# Nanobody swaps against ribonuclease P protein component 2

The nanobody covers a helical face of ribonuclease P protein component 2, from the Asgard group, together with the edge of a neighboring strand. Aromatic side chains fill the middle of this surface, with glutamates on either side. Every structure and outcome here is a computational prediction, and none comes from an experiment.

Target sequence: MKAEKHRYIAFEIISKINEITEEKLLNTIWHQLYTLYGEHGTSKMGLWLMNFDPKNKKGILRCNLKELDKLRTALATITSFDRKKQPEVIFYIIGISGTIKTIKEKYFLEK

Starting nanobody: DVQLVESGGGLVQPGGSLRLSCAASESISSDYILAWYRQGPGEQRELVAVIFGDGTLRYADSVKGRFTISRDNAKNMVYLLMSNLRPEDTAVYYCNRPSHEPWGQGTQVTVSS

The predicted pose of the binder on its target:
Amino acid sequence: MKAEKHRYIAFEIISKINEITEEKLLNTIWHQLYTLYGEHGTSKMGLWLMNFDPKNKKGILRCNLKELDKLRTALATITSFDRKKQPEVIFYIIGISGTIKTIKEKYFLEK
Amino acid sequence: DVQLVESGGGLVQPGGSLRLSCAASESISSDYILAWYRQGPGEQRELVAVIFGDGTLRYADSVKGRFTISRDNAKNMVYLLMSNLRPEDTAVYYCNRPSHEPWGQGTQVTVSS
């Protein structure tokens, strides 16, 4: 039996960019994963975007438990979209949980 | 809400070729990242090929040089051209927007003599 354990990462993108589309977010994260970890490392991530708000730049990612530190490193090293040299974004990790329920509870007071 | 439907699978001899197709229910944005995955018997689903919004292509080491991913946005299609097929390529193949649910039913490719 090959049961995969997951972790959920709630994140915010701190940037002066007005709106970040889901497509730009995903292209950027996936490019960074390939840059750091190559084909095999990226394929092991189990990366999934559970939710993303383009205006507020907040979302929830899921990955395989064993790959959590690699994903955290990838997010921490992204400084721009479109692979530009000038820093324009910071990924801030709001929280990490083993369940989607706990992540949703963190957003309870922010109506 | 784009739905992706895979087709083109079948039984093929080792060394053969096959082209898989993936039809989208709606227009495919040129910015979409699109991918083919596969899952062999008793195995985890694995990433096979990726085409990025900027046109960059990535392949698993096991298929590099043998498989080609492409897209035709005018026809809302994604393709996987498979050549020099091997028995270990036997799997159900899935087309998806990476990091999105849900998966389609997939298309079975069986490489056997």

Residues are numbered sequentially along each chain, not by an antibody scheme. Each design is built from, and compared with, the best one so far, called the incumbent.

## Design 1: S99->Y

Swapping S99->Y in CDR3 ranks far worse than the starting nanobody. The serine nestles against target L26, W48 and L49, hydrogen bonding to W30 and to the backbone of L47, while its own backbone pairs with L49. With tyrosine, no reliable complex is predicted. The ring is probably too large for this space between helix and strand.

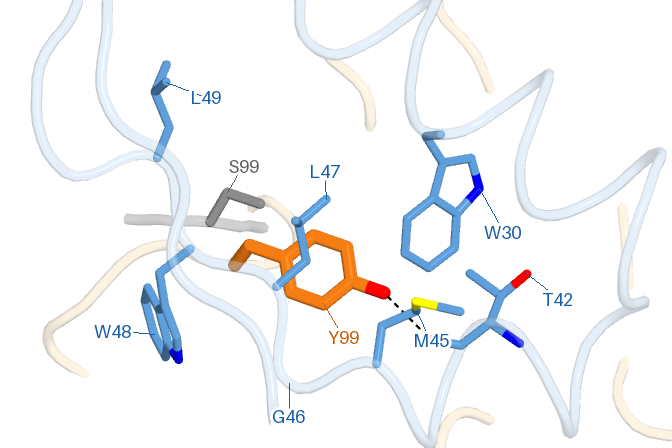
S99->Y near target W30, L47, W48 and L49, with the old side chain gray, the new one orange and target residues blue. Throughout, dashed lines are the polar contacts of just the one model drawn; the text follows the consensus of the predictions, so the two can differ.

## Design 2: P98->F

P98->F, one step back along CDR3, also ranks far worse. Proline rests on target W30, and the phenylalanine variant has no dependable pose. The swap adds bulk and frees a backbone that proline constrains, either of which could unsettle the loop.

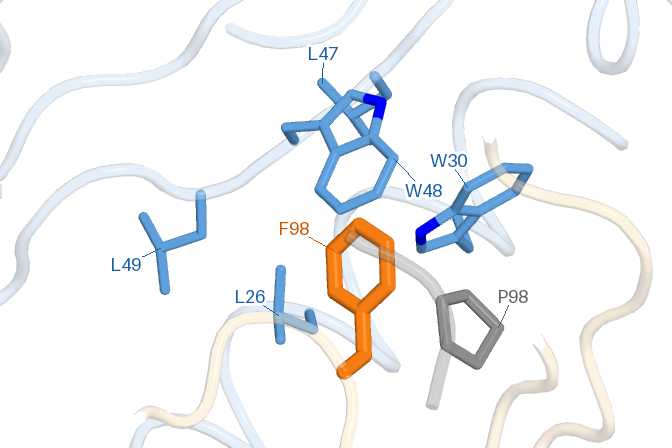
P98->F beside target L26, W30 and W48.

## Design 3: I33->N, R58->N, Y59->T and S99->Y

Together, I33->N, R58->N, Y59->T and S99->Y rank far worse. In the incumbent, I33 lies against target W30, R58 leans on Y34, and Y59 just grazes E39. The variant's placement is too uncertain to read new contacts. S99->Y does comparable damage alone, so little can be learned about the other swaps.

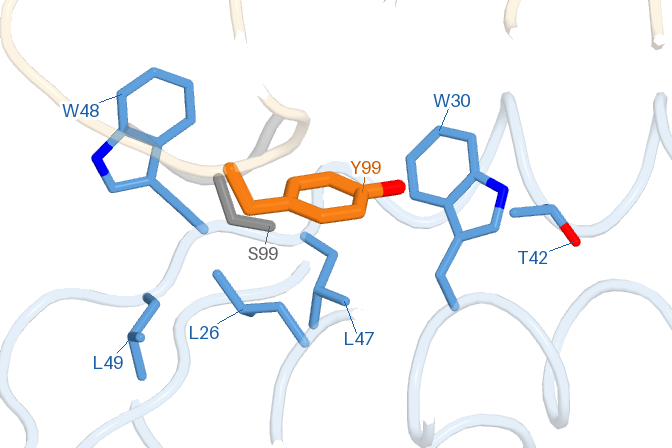
S99->Y among target L26, W30, W48 and L49.

## Design 4: G53->L, D54->G, R58->H and Y59->D

The CDR2 swaps G53->L, D54->G, R58->H and Y59->D give a design that ranks far worse. The backbone of binder G53 normally hydrogen bonds to target N27, while D54 reaches H31 and forms a salt bridge with R83. No convincing pose emerges. Reshaping the turn, removing the aspartate's polar contacts or placing an acid near target E39 could each contribute.

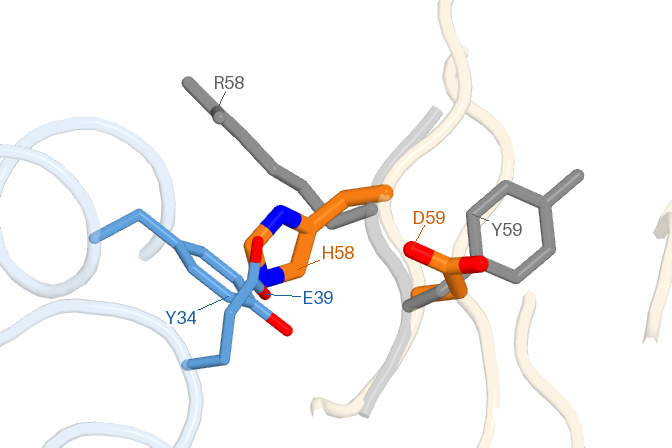
R58->H and Y59->D near target Y34 and E39, with the variant laid onto the earlier design's pose.

## Design 5: S99->F

With S99->F, the nanobody ranks far worse. As with tyrosine, no trustworthy pose replaces the serine's fit against target L26, W30 and the strand. Phenylalanine lacks tyrosine's hydroxyl, so the ring they share looks like the problem.

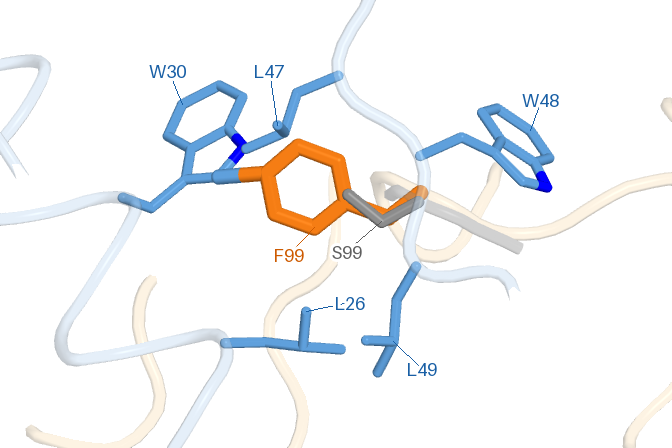
S99->F next to target L26, W30, W48 and L49.

## Design 6: H100->R

H100->R in CDR3 ranks better and becomes the incumbent. The histidine's hydrogen bond to target E22 gives way to a salt bridge, and framework Q44 picks up contact with target M1. Arginine is longer and reliably positive, which plausibly suits the acidic patch formed by target E22 and E23.

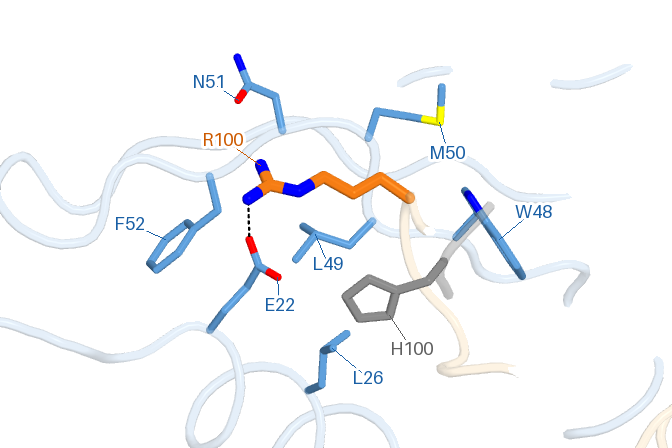
H100->R with target E22, L26 and the strand from W48 to F52.

## Design 7: R58->V

R58->V in CDR2 ranks far worse than the new incumbent. There, R58 lies along target Y34 and E39 and forms a salt bridge with E39. Valine touches both but cannot pair with the charge, a likely cost in this setting. Binder D31 also trades its backbone hydrogen bond to target N27 for a salt bridge with K24, suggesting a shift that reaches CDR1.

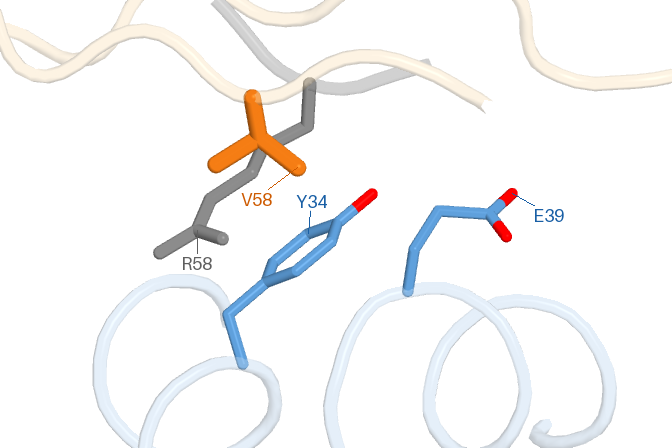
R58->V beside target Y34 and E39.

## Design 8: R100->W

The design carrying R100->W ranks worse. The salt bridge to target E22 disappears, and the tryptophan only brushes W48. Binder Q44 also loses target M1. In this loop arrangement, the ring seems to find too little packing to repay the lost charge pair.

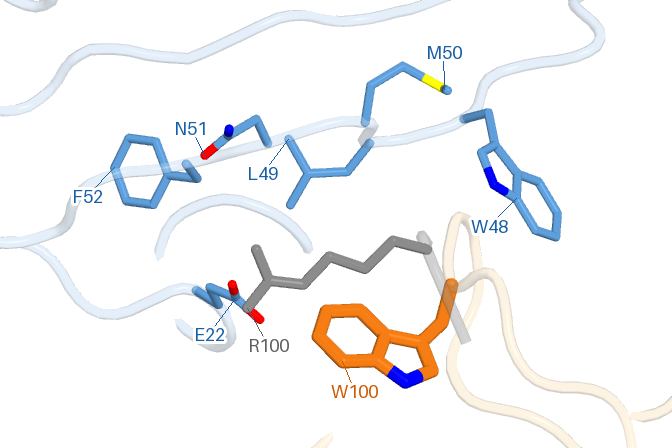
R100->W near target E22 and the strand from W48 to F52.

## Design 9: R58->W

R58->W ranks far worse. Arginine's packing on target Y34 and its salt bridge with E39 give way to a complex that cannot be placed with confidence. Tryptophan removes the charge and may be too broad to fit where the flexible arginine lies.

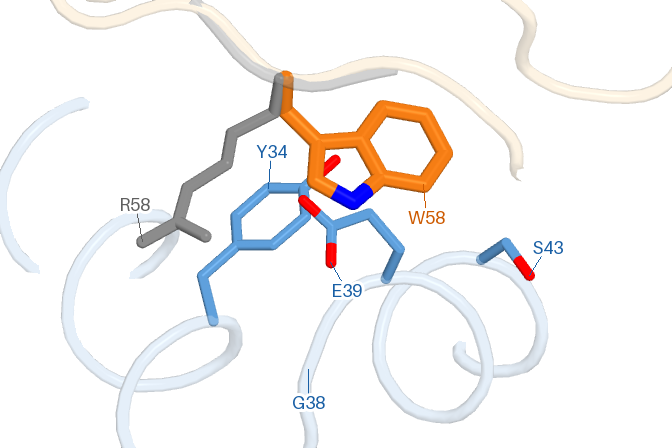
R58->W near target Y34, G38, E39 and S43, with the variant laid onto the earlier design's pose.

## Design 10: R58->F

R58->F ranks worse, though less severely than valine or tryptophan. The ring lies against target Y34, E39 and T42, which may partly offset the missing salt bridge. The backbone of binder Y59 gains a hydrogen bond to E39. Farther off, binder I33 meets target N27 and D31 pairs with K24, but both D31 and G53 lose their backbone hydrogen bonds to N27.

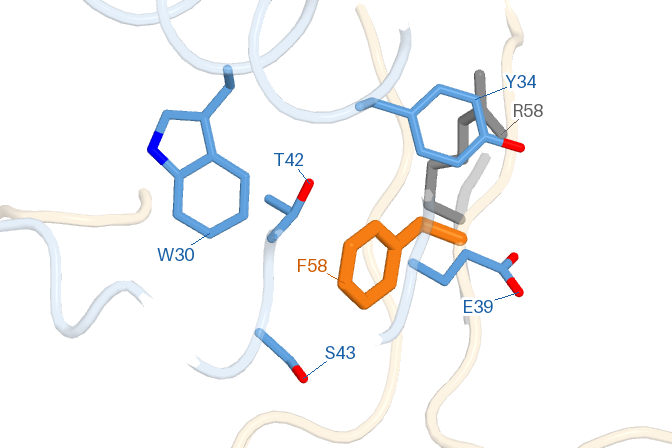
R58->F among target W30, Y34, E39, T42 and S43.

## Design 11: R97->L

R97->L in CDR3 ranks about level with the incumbent and is not kept. Arginine forms a salt bridge with target E22, whereas leucine makes no lasting contact, and binder Q44 loses target M1. The bridge appears dispensable here, perhaps because binder R100 also serves that glutamate.

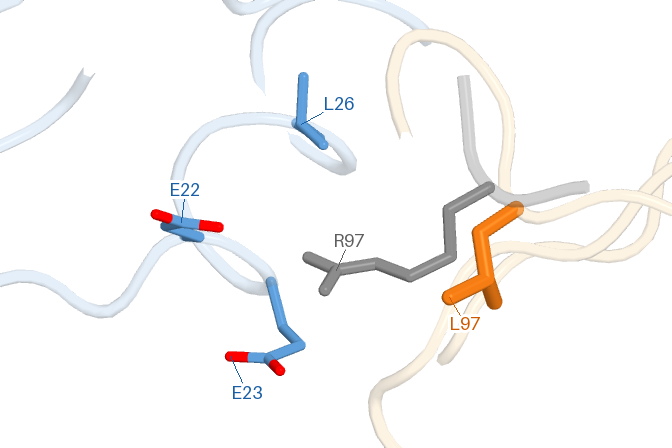
R97->L facing target E22, E23 and L26.

## Design 12: D54->S

Shortening a CDR2 side chain with D54->S ranks worse. The aspartate hydrogen bonds to target H31, while serine holds no steady contact, probably for lack of reach or charge. Binder D61 also comes close to the like-charged target E39, and Q44 loses M1.

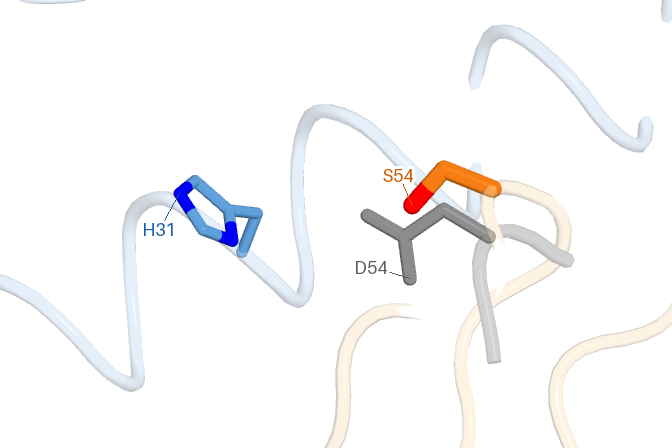
D54->S opposite target H31.

## Design 13: S99->G

S99->G leaves the ranking essentially unchanged, and the incumbent stays. In that incumbent, the serine only skims target L26, W48 and L49. Glycine makes a backbone hydrogen bond with L49, while binder R100 gains packing on L49, I33 gains N27 and Q44 loses M1. Set beside the aromatic swaps, this suggests that smallness matters more at binder position 99 than the hydroxyl does.

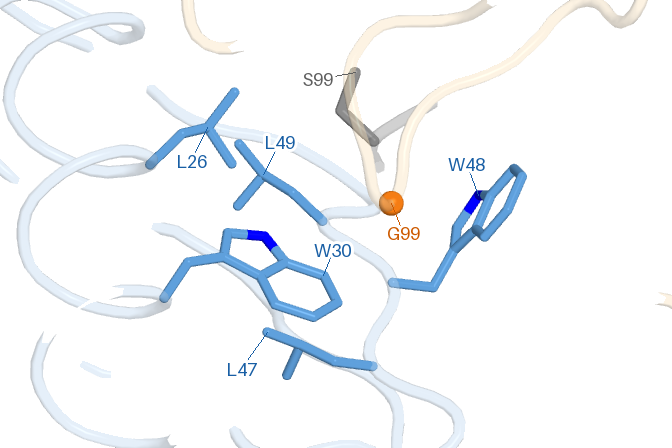
S99->G beside target L26, W30 and L47 to L49.

## Design 14: P98->F

Made this time with R100 present, P98->F again ranks far worse. Proline's contact with target W30 is replaced by no credible pose, so the nearby arginine does not make the swap tolerable.

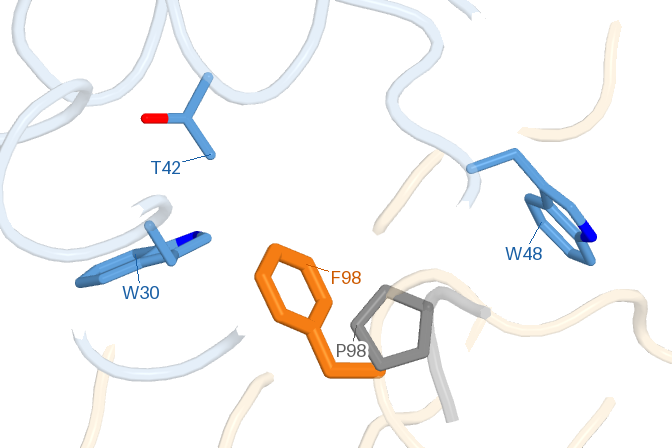
P98->F near target W30, T42 and W48.

## Design 15: P98->W

P98->W likewise ranks far worse. The predicted complex is again unreliable once the proline on target W30 is gone. Both aromatic replacements are consistent with a need for a compact residue, a constrained backbone, or both.

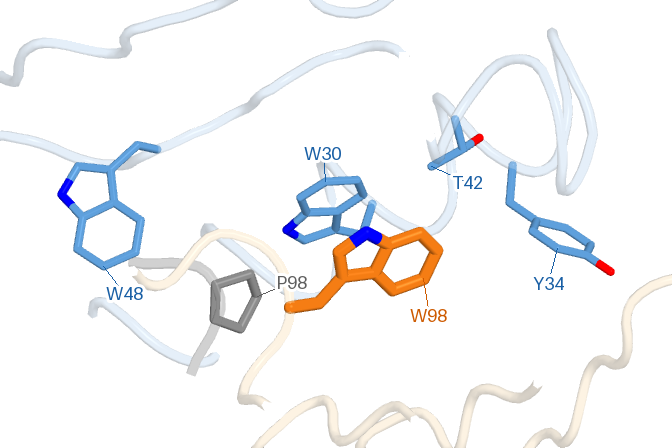
P98->W with target W30, Y34, T42 and W48.

## Design 16: D31->S, F52->W, R58->G and R100->T

Combining D31->S, F52->W, R58->G and R100->T ranks far worse. In the incumbent, the D31 backbone hydrogen bonds to target N27, and F52 sits against W30, H31 and Y34. The swaps enlarge that central ring and remove the arginines paired with target E39 and E22. The pose becomes uncertain, and no single swap can be blamed.

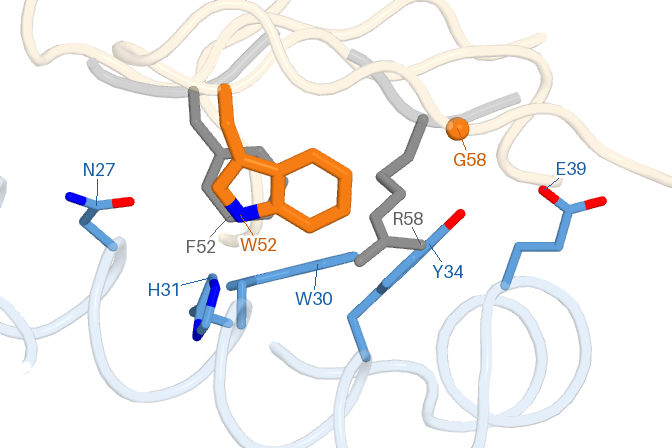
F52->W and R58->G near target N27, W30, H31, Y34 and E39.

## Design 17: R97->E

Reversing a charge with R97->E ranks far worse. The salt bridge to target E22 is lost, and the glutamate makes only glancing contact with E23 and L26. Since neutral leucine is tolerated, repulsion from the acidic patch is a likelier cause than the lost bridge.

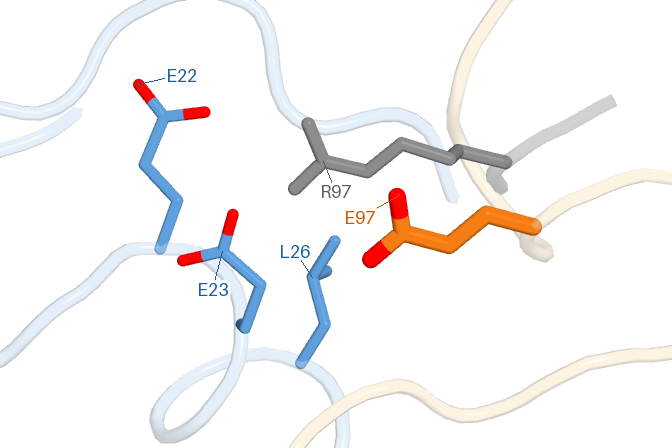
R97->E facing target E22, E23 and L26.

## Design 18: F52->L

F52->L in CDR2 ranks better, and it joins R100 in the new incumbent. Leucine touches the same target residues as phenylalanine: W30, H31 and Y34. Elsewhere, binder I33 gains packing on N27, R100 adds a salt bridge with E23, and Q44 loses M1. The local contacts do not explain the gain, though a smaller hydrophobic side chain may let the neighboring loops settle more comfortably.

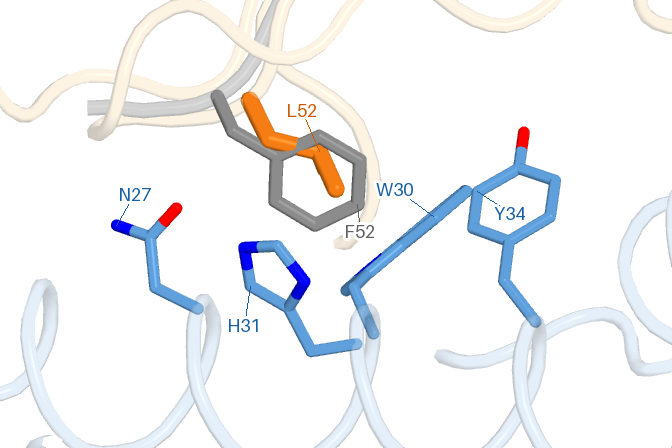
F52->L against target N27, W30, H31 and Y34.

## Design 19: Y32->M, R58->V, R100->W and E101->R

Y32->M, R58->V, R100->W and E101->R together rank better, and all are carried forward.

The CDR3 contacts reorganize. Binder R100 had packed on target E22 and L26 and formed salt bridges with E22 and E23. W100 instead lies against E22, L49, M50 and N51 and makes a backbone hydrogen bond with L49. Binder position 101, formerly a glutamate scarcely touching W48, now supplies an arginine that pairs with E22. Binder S99 gives up its contacts with L26, W30 and L47.

Outside CDR3, V58 loses the salt bridge to target E39 but packs on Y34, T42 and S43, and M32 touches E23 more lightly than tyrosine did. Framework Y37 gains target W48, while Q44 meets A3 and hydrogen bonds to the backbone of E4.

R58->V and R100->W each rank lower as single swaps on an earlier incumbent, so their effects appear to depend on context. R101 may take over the charge pairing and leave W100 free to cover the strand, but no design isolates that effect.

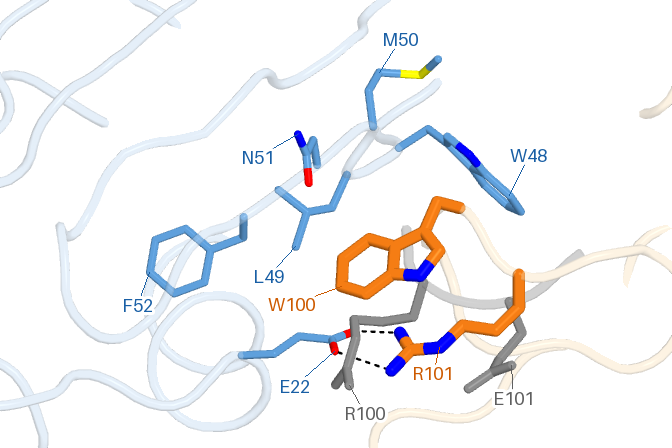
R100->W and E101->R with target E22 and W48 to F52, with the old binder laid onto the new pose.

## The best design

Design 19 is the best overall. It ranks far better than the start and has a confidently predicted interface. Its net changes are Y32->M, F52->L, R58->V, H100->W and E101->R.

Final nanobody: DVQLVESGGGLVQPGGSLRLSCAASESISSDMILAWYRQGPGEQRELVAVILGDGTLVYADSVKGRFTISRDNAKNMVYLLMSNLRPEDTAVYYCNRPSWRPWGQGTQVTVSS

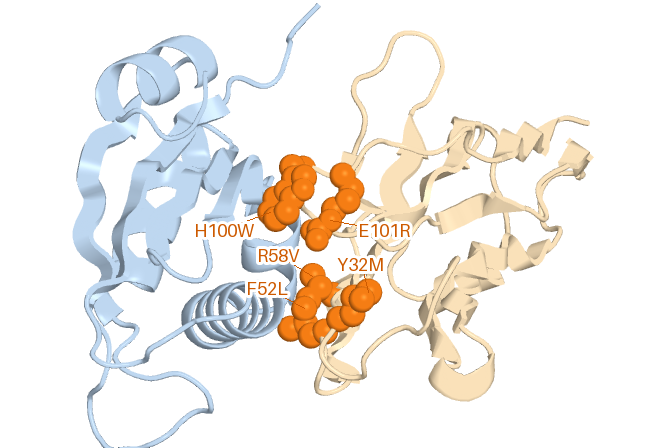
The whole final complex, with the target pale blue, the binder pale orange and side chains that differ from the start as orange spheres.

## What this target wants from a binder

The predictions favor compact hydrophobic side chains around target W30, supplied by binder I33, V50, L52 and P98. Leucine is preferred to phenylalanine at binder position 52. Position 98 is best left as proline, and position 99 small, as serine or glycine. Aromatic swaps at either consistently rank far worse.

Near target E22 and E23, the predictions favor positive charge, provided in the best design by binder R97 and R101. Position 97 tolerates leucine while R100 is present, but an acid there is to be avoided. Along the target's strand, the best design pairs its CDR3 backbone with L49, lays W100 over L49 to N51, and packs framework Y37 and W103 on W48.

Polar contacts border this core. The backbones of binder D31 and G53 hydrogen bond to target N27, and D54, which is preferred to serine, reaches H31 or R83. Near target Y34 and E39, arginine outranks every single swap tried at binder position 58. Valine there and tryptophan at position 100 are favored only as part of the final combination, in which binder K64 pairs with E39 and R101 with E22.